# Editing a nanobody against an Aquirufa LytR/AlgR family response regulator

Target, a LytR/AlgR family transcription factor from Aquirufa (possibly a single domain): MTVTIRKEQSCTLVIGDQTICIKDILRIEGEGNYSKFHMQDGSKIISCRTLKYFEPYLLERGFIRPSKSAIVNMNAIQAIDFNIHKSIRLVNQHQVTISRRQIKPLKDLFKAAAQQS

Starting nanobody: QVQLVESGGGLVQAGGSLRLSCAASGISLSDYLLAWYRQDPGKQRALVARINILRVTKYDDSVKGRFTISRDNAKNTVHLQMNSLKPEDTAVYYCNADGGFDRAEYWGQGTQVTVSS

Folding the sequences together gives this model.
Amino acid sequence: MTVTIRKEQSCTLVIGDQTICIKDILRIEGEGNYSKFHMQDGSKIISCRTLKYFEPYLLERGFIRPSKSAIVNMNAIQAIDFNIHKSIRLVNQHQVTISRRQIKPLKDLFKAAAQQS
Amino acid sequence: QVQLVESGGGLVQAGGSLRLSCAASGISLSDYLLAWYRQDPGKQRALVARINILRVTKYDDSVKGRFTISRDNAKNTVHLQMNSLKPEDTAVYYCNADGGFDRAEYWGQGTQVTVSS
Repeated sequence: MTVTIRKEQSCTLVIGDQTICIKDILRIEGEGNYSKFHMQDGSKIISCRTLKYFEPYLLERGFIRPSKSAIVNMNAIQAIDFNIHKSIRLVNQHQVTISRRQIKPLKDLFKAAAQQS
Repeated sequence: QVQLVESGGGLVQAGGSLRLSCAASGISLSDYLLAWYRQDPGKQRALVARINILRVTKYDDSVKGRFTISRDNAKNTVHLQMNSLKPEDTAVYYCNADGGFDRAEYWGQGTQVTVSS
């Protein structure tokens, strides 16, 4: 399985023989040495690369990394709870845990977004 | 009691514009995923546009470039600016707020939009 990031198309990824638009990614789950892409249409795509491989490209393009095991598309976030659940709820009802180290950076991101009118 | 109240619907000629508004009472919209849905007779409600708590938006492909969703957390409102209207945009439009976690989902009563040729 081959993964290629295209420099000139900042909104796409090539995984194997598939080209996907990153706006259509819901979240990416880390599973050992593999990454499972959960697409917003419910389909799944598996890559032989880890989350660390994708992180530099995606974090510049509207994604966050709330834990070692997850990258989340900001366009798929329904709600965030920093206190009781320490989790992100996605539009498909899936919950992603926020690691202790990521609580403050994500709080700062949310505060900045809330201050925009 | 929580209430979402839509306004701004009506009859307009093709090519015209309308601005739908939704005002909330009994909840603070700032913590909610906000959306506009449409319903055609005999069909399920379909997403038109949504805007999350980070102000990231998503649009149905049929309205991209013509419609704009916005939120005003201070006034506790969400809006849909509808430009370049077409007869196929004719539908009942519903305001939706979805809080995730322990919060309920709320719907407005709907407002009719009719676009004449």

The site combines a strand (Gln78 to Asp81), its neighbour (Ser87 to Arg89) and helical residues including Met74, Asn75, Phe110 and Ala113. The binder's CDR2 lies against the helical side, where Ile53 and Leu54 meet hydrophobic side chains and Asn52 hydrogen-bonds to backbone. Its CDR3 lays Phe101 across the strands.

All structures and binding outcomes here are computed predictions, not measurements. Numbering runs sequentially along each chain, without an antibody scheme. Each design is made from and compared with the best so far, called the parent.

## 1. L33S and L54F

This variant is predicted to bind much less avidly than the parent. In CDR1, Ser33 trades packing against target Gln78 for a hydrogen bond to its backbone, while Phe54 additionally reaches target Ile77, Ile80 and Leu109. Binder Asn73 gains a bond, but Arg50 lets go of target Asn75 and Val91, and Lys58 of target Gln40. These mixed changes do not readily explain so large a drop.

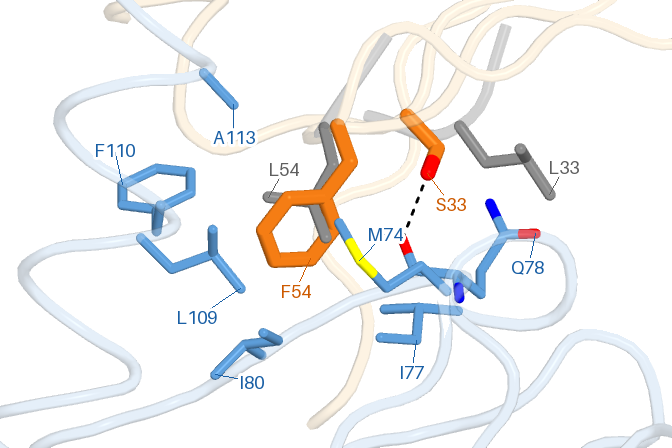
L54F and L33S, with old side chains gray, new ones orange and target residues, including Met74, Gln78 and Phe110, blue. In every panel, a dashed line is a polar contact in that particular model; some don't hold up in repeat predictions, and the text doesn't count them.

## 2. R55N and V56N

Predicted binding is greatly weakened relative to the parent. Arg55 bonds to the backbone of target Ala113 and Gln116, and Val56 rests on target Met74 and Asn75. With two asparagines, the binder cannot be placed reliably. Losing the nonpolar cover over Met74 is one possible cause.

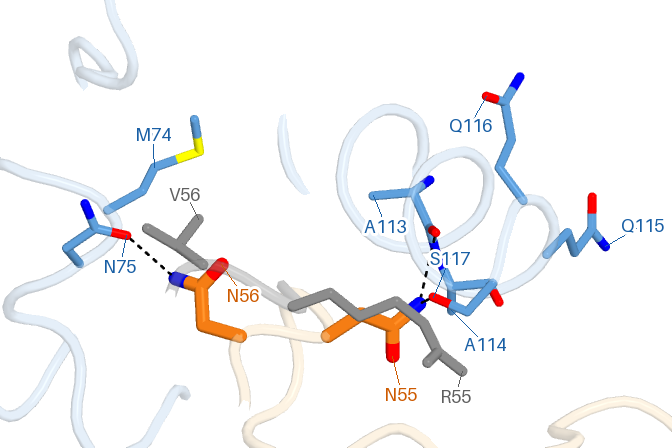
R55N and V56N beside target Met74, Asn75 and Ala113 to Ser117.

## 3. S30K, L54F, R55N and K58T

Together these edits are a predicted gain for binding. Lys30 reaches target Ala114, where serine had no lasting contact. Phe54 gives up target Ala113 but adds Ile77, Ile80 and Leu109, plausibly filling the hydrophobic patch better than leucine. Asn55 keeps the bond to target Ala113's backbone and adds one to Ser117, while Thr58 drops the bond to target Gln40. No edit can be credited alone, and all four pass into the new parent.

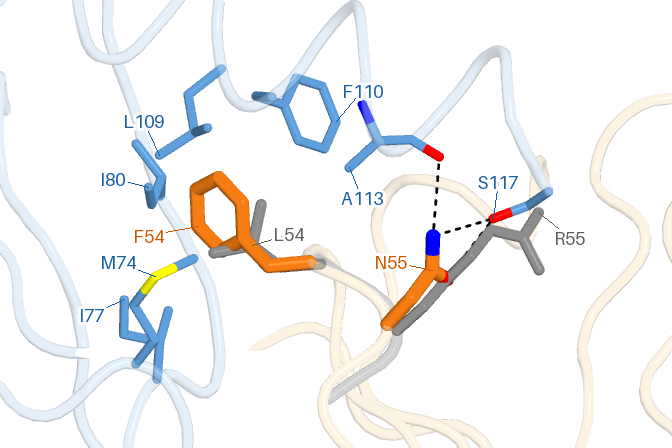
L54F and R55N with target Met74, Ile77, Ile80, Leu109, Phe110, Ala113 and Ser117.

## 4. N55W and F101W

If these edits are made, binding is expected to be far poorer. Trp101 keeps phenylalanine's partners and adds hydrogen bonds to target His85 and Arg89. Trp55 replaces asparagine's bonds with packing, and binder Lys30, Arg71 and Asn73 lose their hold around target Ala114 and Ser117. Bulk at position 55 may crowd these neighbours off the helix end.

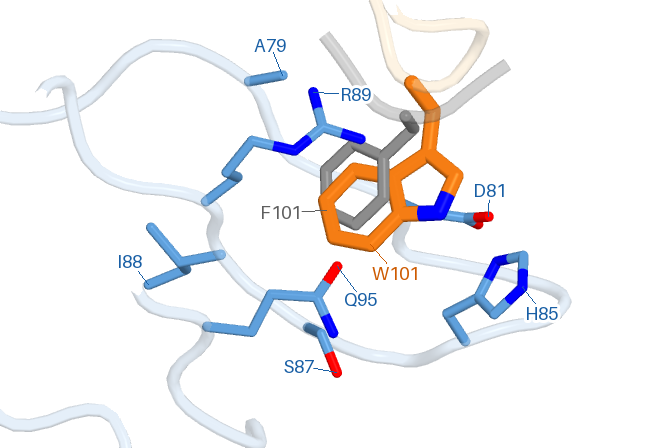
F101W among target Ala79, Asp81, His85, Arg89 and Gln95.

## 5. N52Y and F54V

With these edits, the binder is expected to grip the target far worse, and no dependable bound arrangement emerges. Tyrosine lacks the compact amide that Asn52 offers to the backbone of target Met74 and Ile77, and valine has much less reach than Phe54. Either change could undermine CDR2.

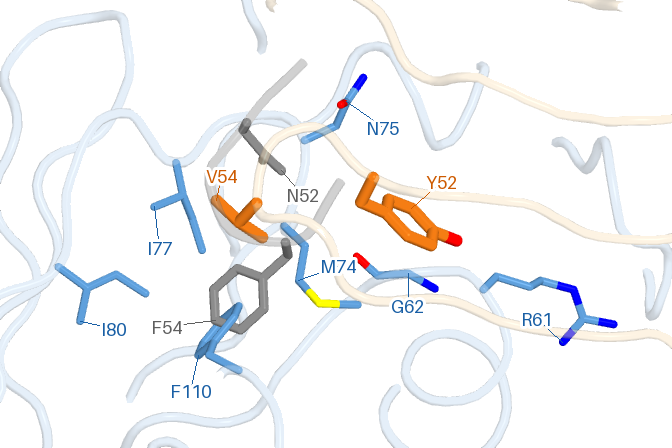
F54V and N52Y near target Met74, Asn75, Ile77, Ile80 and Phe110.

## 6. L33S and V56L

This variant is predicted to bind more avidly than the parent. Ser33 retains contact with target Gln78 and adds a bond to its backbone. Leu56 covers target Met74 and Asn75 as valine did, and binder Thr57 and Thr58 now bond to Asn75. L33S also appears in the much poorer design 1, so its effect may depend on the accompanying residues. Both edits are carried forward.

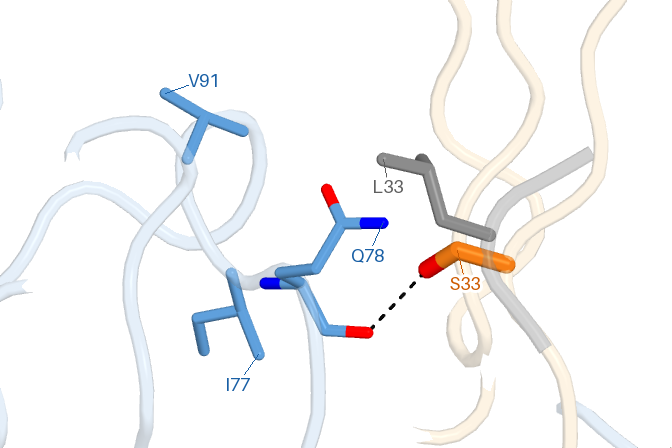
L33S beside target Ile77, Gln78 and Val91.

## 7. D31N, F54Y, D98N and F101L

The prediction for this set is binding much weaker than the parent's, with no trustworthy placement. In the parent, Asp31 grazes target Phe110, Asp98 bonds to target Gln78, and both phenylalanines pack broadly. A hydroxyl in the hydrophobic patch and the missing ring over the strands are both plausible causes.

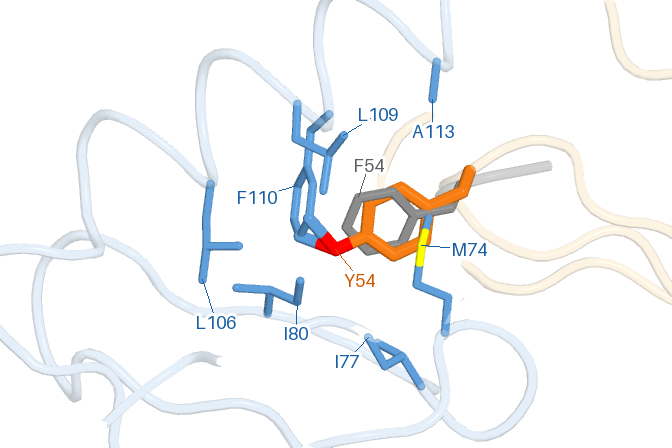
F54Y amid target Met74, Ile77, Ile80, Leu109 and Phe110.

## 8. N55G and L56D

This pair is a large predicted loss for binding, and the binder's position becomes uncertain. Glycine removes the side chain at a position bonded to target Ala113. Aspartate brings a charge where leucine covered target Met74, which would probably be costly to shield from water.

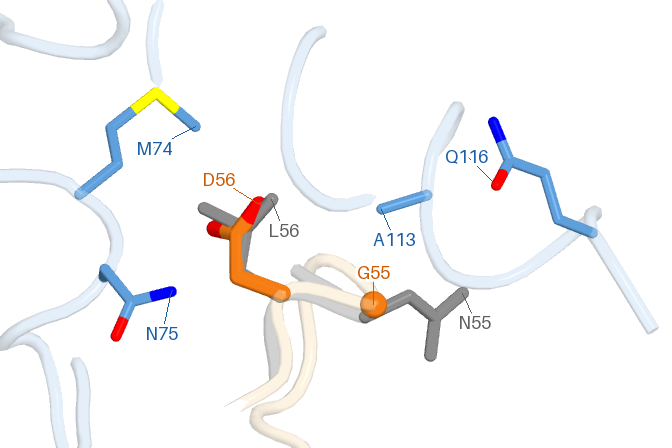
L56D and N55G laid onto the parent's pose, with target Met74, Asn75, Ala113 and Gln116.

## 9. S28A and L29F

If these edits are made, binding is expected to be comparable. Neither CDR1 position touches the target consistently before or after, which fits the neutral result. Design 6 remains the parent.

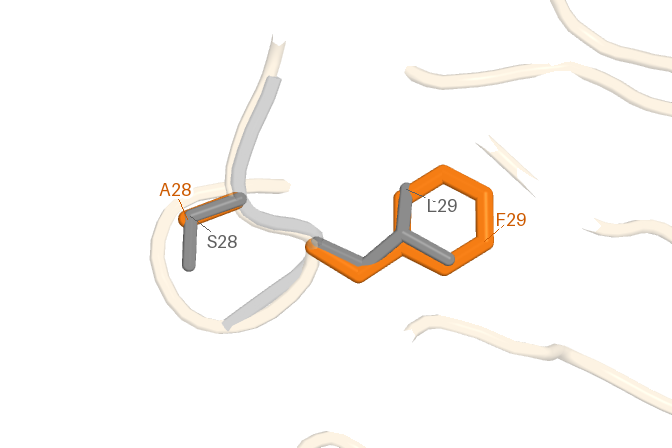
S28A and L29F, with no target residue near enough to draw.

## 10. I53V and L56I

With these edits, the modelled grip is far worse. The shorter Val53 keeps target Phe110 but no longer reaches Ala79 or Ile80. Ile56 retains leucine's partners, yet the bonds from binder Thr57 and Thr58 to target Asn75 disappear. Length and branching seem to matter here even when hydrophobic character is preserved.

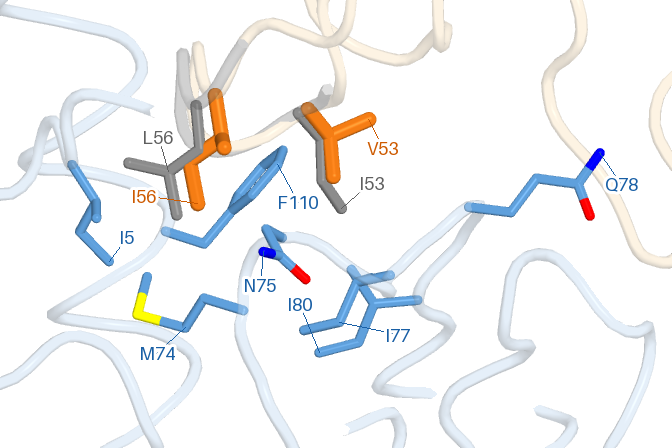
I53V and L56I with target Met74, Asn75, Ile80 and Phe110.

## 11. N52I and R103V

This variant is predicted to bind far less avidly than the parent. Ile52 touches target Ile77, but its side chain cannot make asparagine's bonds to the backbone. Val103 loses only a glancing contact with target Ile80. The binder shifts, with Ile53 leaving target Ala79 and Phe110 for Phe82, which suggests that Asn52 helps hold CDR2 in register.

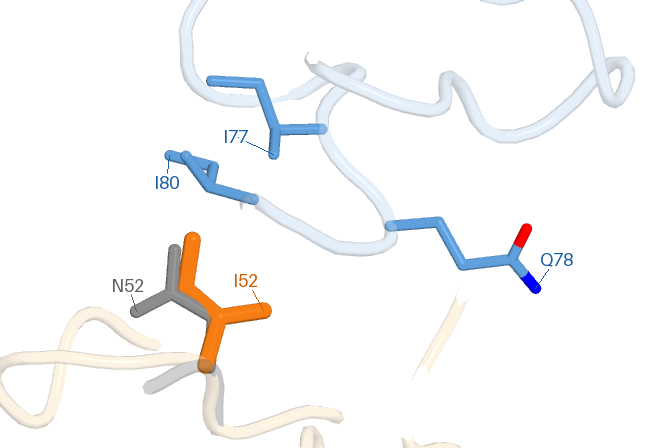
N52I with the parent laid onto the new pose, beside target Ile77, Gln78 and Ile80.

## 12. F54Y and D102T

Computed binding is sharply weakened relative to the parent, and no reliable complex results. Thr102 removes a negative charge near target Asp81, but also replaces the aspartate bonded to target His85. Tyr54 again brings a hydroxyl to a nonpolar patch. The echo of design 7 casts suspicion on tyrosine, though neither design isolates it.

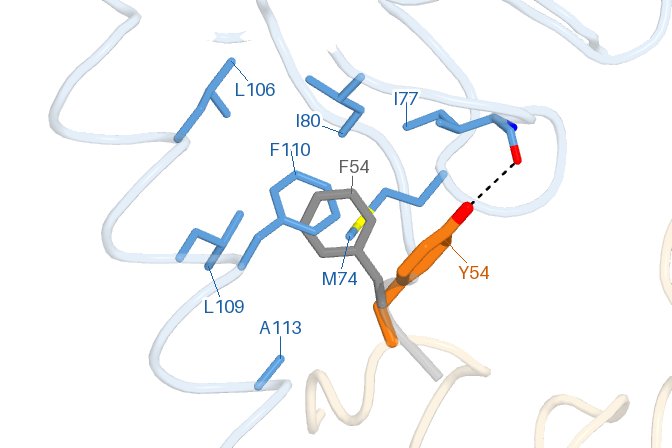
F54Y with target Met74, Ile80, Leu106, Leu109 and Phe110.

## 13. L29F and A104G

These edits are a predicted gain for binding. Neither position has a lasting target contact before or after, but binder Arg103 now bonds to the backbone of target Ile80. Since L29F with S28A makes little difference, a reasonable inference is that flexible Gly104 lets its neighbour settle against the strand. Both edits enter the new parent.

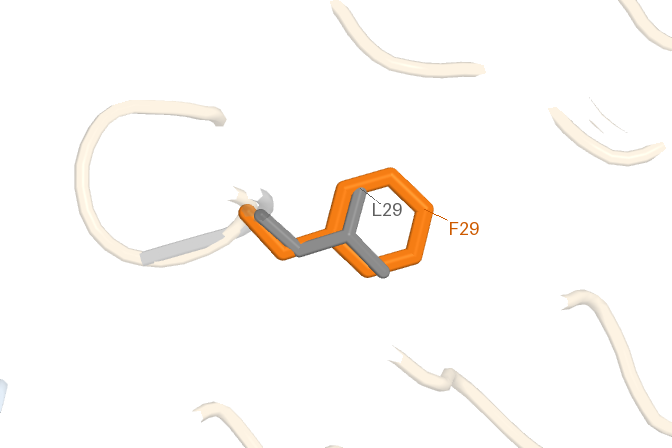
L29F, with no target residue within drawing distance.

## 14. N55G and L56S

If these edits are made, binding is expected to be poorer. Gly55 loses the bond to target Ala113. Ser56 bonds to target Asn75 but leaves Met74, and binder Thr57 and Thr58 lose their own bonds to Asn75. The new polar contact apparently does not repay these losses.

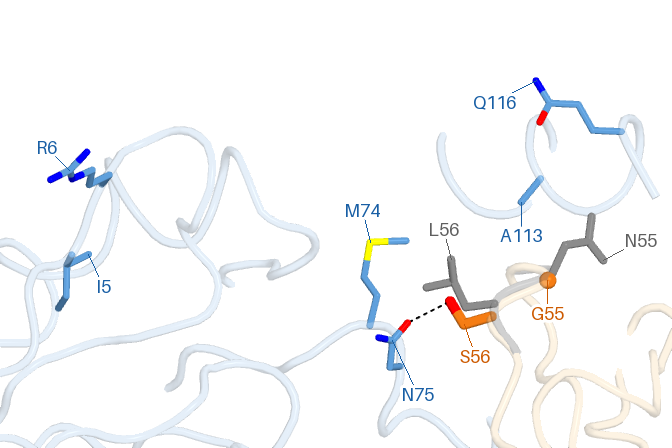
L56S and N55G near target Met74, Asn75, Ala113 and Gln116.

## 15. D31G and F101L

With these edits, the binder is predicted to grip far worse. Position 31 only brushes target Phe110 either way. Leu101 keeps just target His85 out of the broad surface that phenylalanine covers. That lost packing is the likelier cause, and a new salt bridge from binder Asp98 to target Arg89 does not offset it.

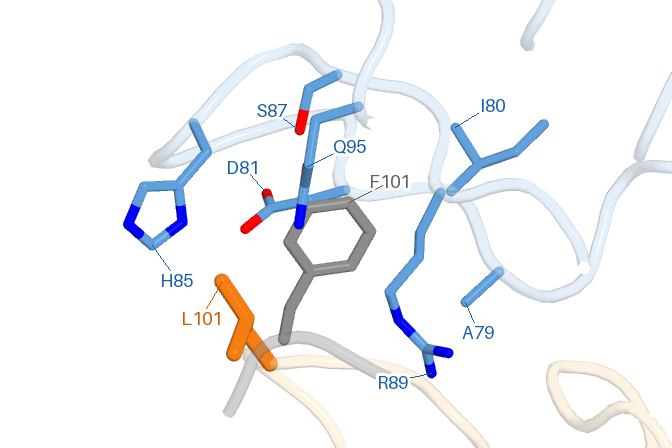
F101L with target Ala79, Ile80, Asp81, His85 and Arg89.

## 16. D31A, N55D, L56A and G99S

This variant is expected to bind much less avidly than the parent, and its placement is unresolved. The parent's Asp31 and Gly99 only skim the target, so the CDR2 edits may matter more. Aspartate's side chain cannot donate a hydrogen bond to target Ala113's backbone, and alanine offers little cover for target Met74.

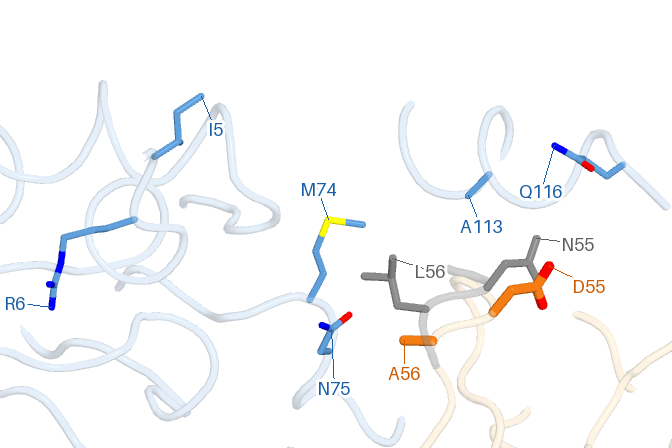
L56A and N55D beside target Met74, Asn75, Ala113 and Gln116.

## 17. F54I and F101D

Here predicted binding falls far below the parent's, with no well-defined docking. Both rings go at once: isoleucine offers less surface to the patch around target Ile80 and Phe110, and aspartate would put a negative charge near target Asp81.

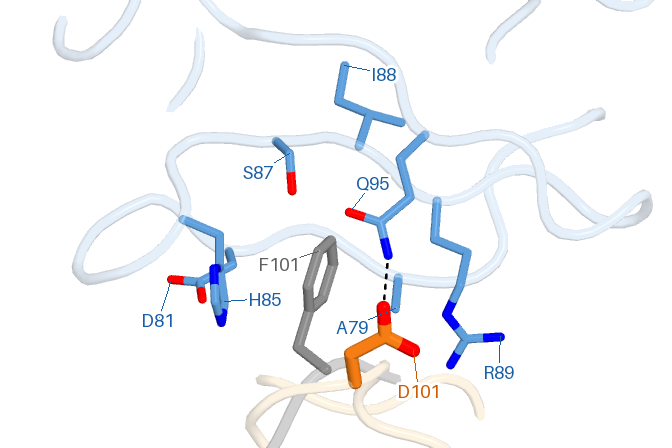
F101D among target Ala79, Asp81, His85, Arg89 and Gln95.

## 18. G99L and F101V

This pair is a large expected loss for binding, again without a credible bound position. Leucine adds bulk where Gly99 passes close to target Ala79, and valine is probably too short to span the strands as Phe101 does.

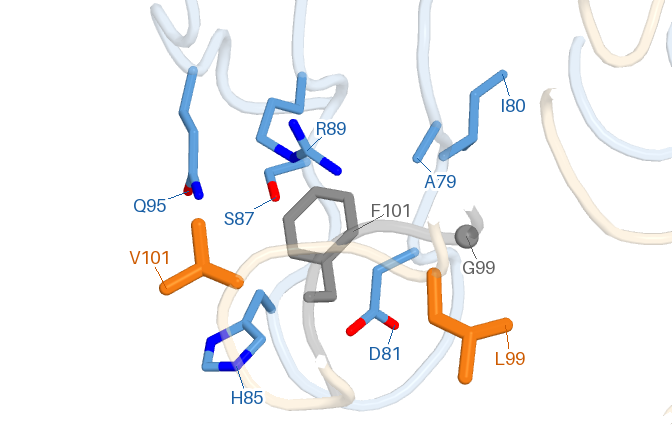
F101V and G99L with target Ala79, Ile80, Asp81, His85 and Arg89.

## The best design and what the target favors

Design 13 is the best overall and is predicted to bind far better than the start. It carries L29F, S30K, L33S, L54F, R55N, V56L, K58T and A104G.

Final sequence: QVQLVESGGGLVQAGGSLRLSCAASGISFKDYSLAWYRQDPGKQRALVARINIFNLTTYDDSVKGRFTISRDNAKNTVHLQMNSLKPEDTAVYYCNADGGFDRGEYWGQGTQVTVSS

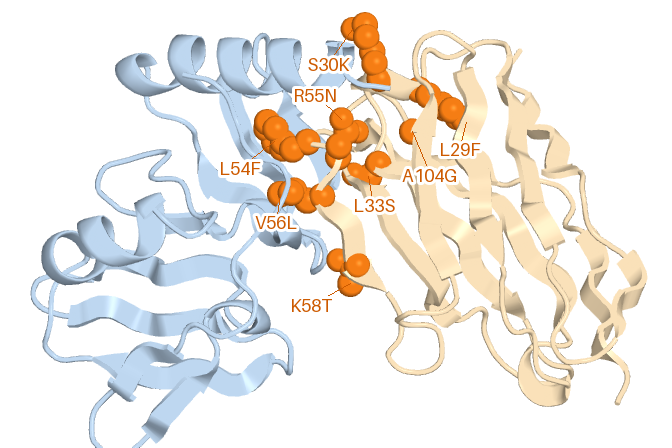
The whole final complex, with the target pale blue, the binder pale orange and side chains that differ from the start as orange spheres.

The predictions favor two aromatic anchors on the binder: Phe54 in the patch formed by target Met74, Ile77, Ile80, Leu109 and Phe110, and Phe101 across the strands. Beside them, they favor aliphatic side chains of the right length and shape, with Ile53 reaching target Ala79 and Ile80, and Leu56 covering target Met74.

Around this core, small polar binder residues suit the target's exposed backbone: Asn52 at Met74 and Ile77, Asn55 at Ala113, and Ser33 at Gln78. Binder Thr57 and Thr58 hold target Asn75, and Gly104 may help Arg103 reach target Ile80.

Because edits come in groups, these preferences are inferences. The predictions argue against shrinking either anchor or making it more polar, replacing Asn52, shortening Ile53, putting tryptophan, glycine or aspartate at 55, or using a small or polar residue at 56. They favor keeping the packing and its surrounding hydrogen bonds intact over adding contacts at their expense.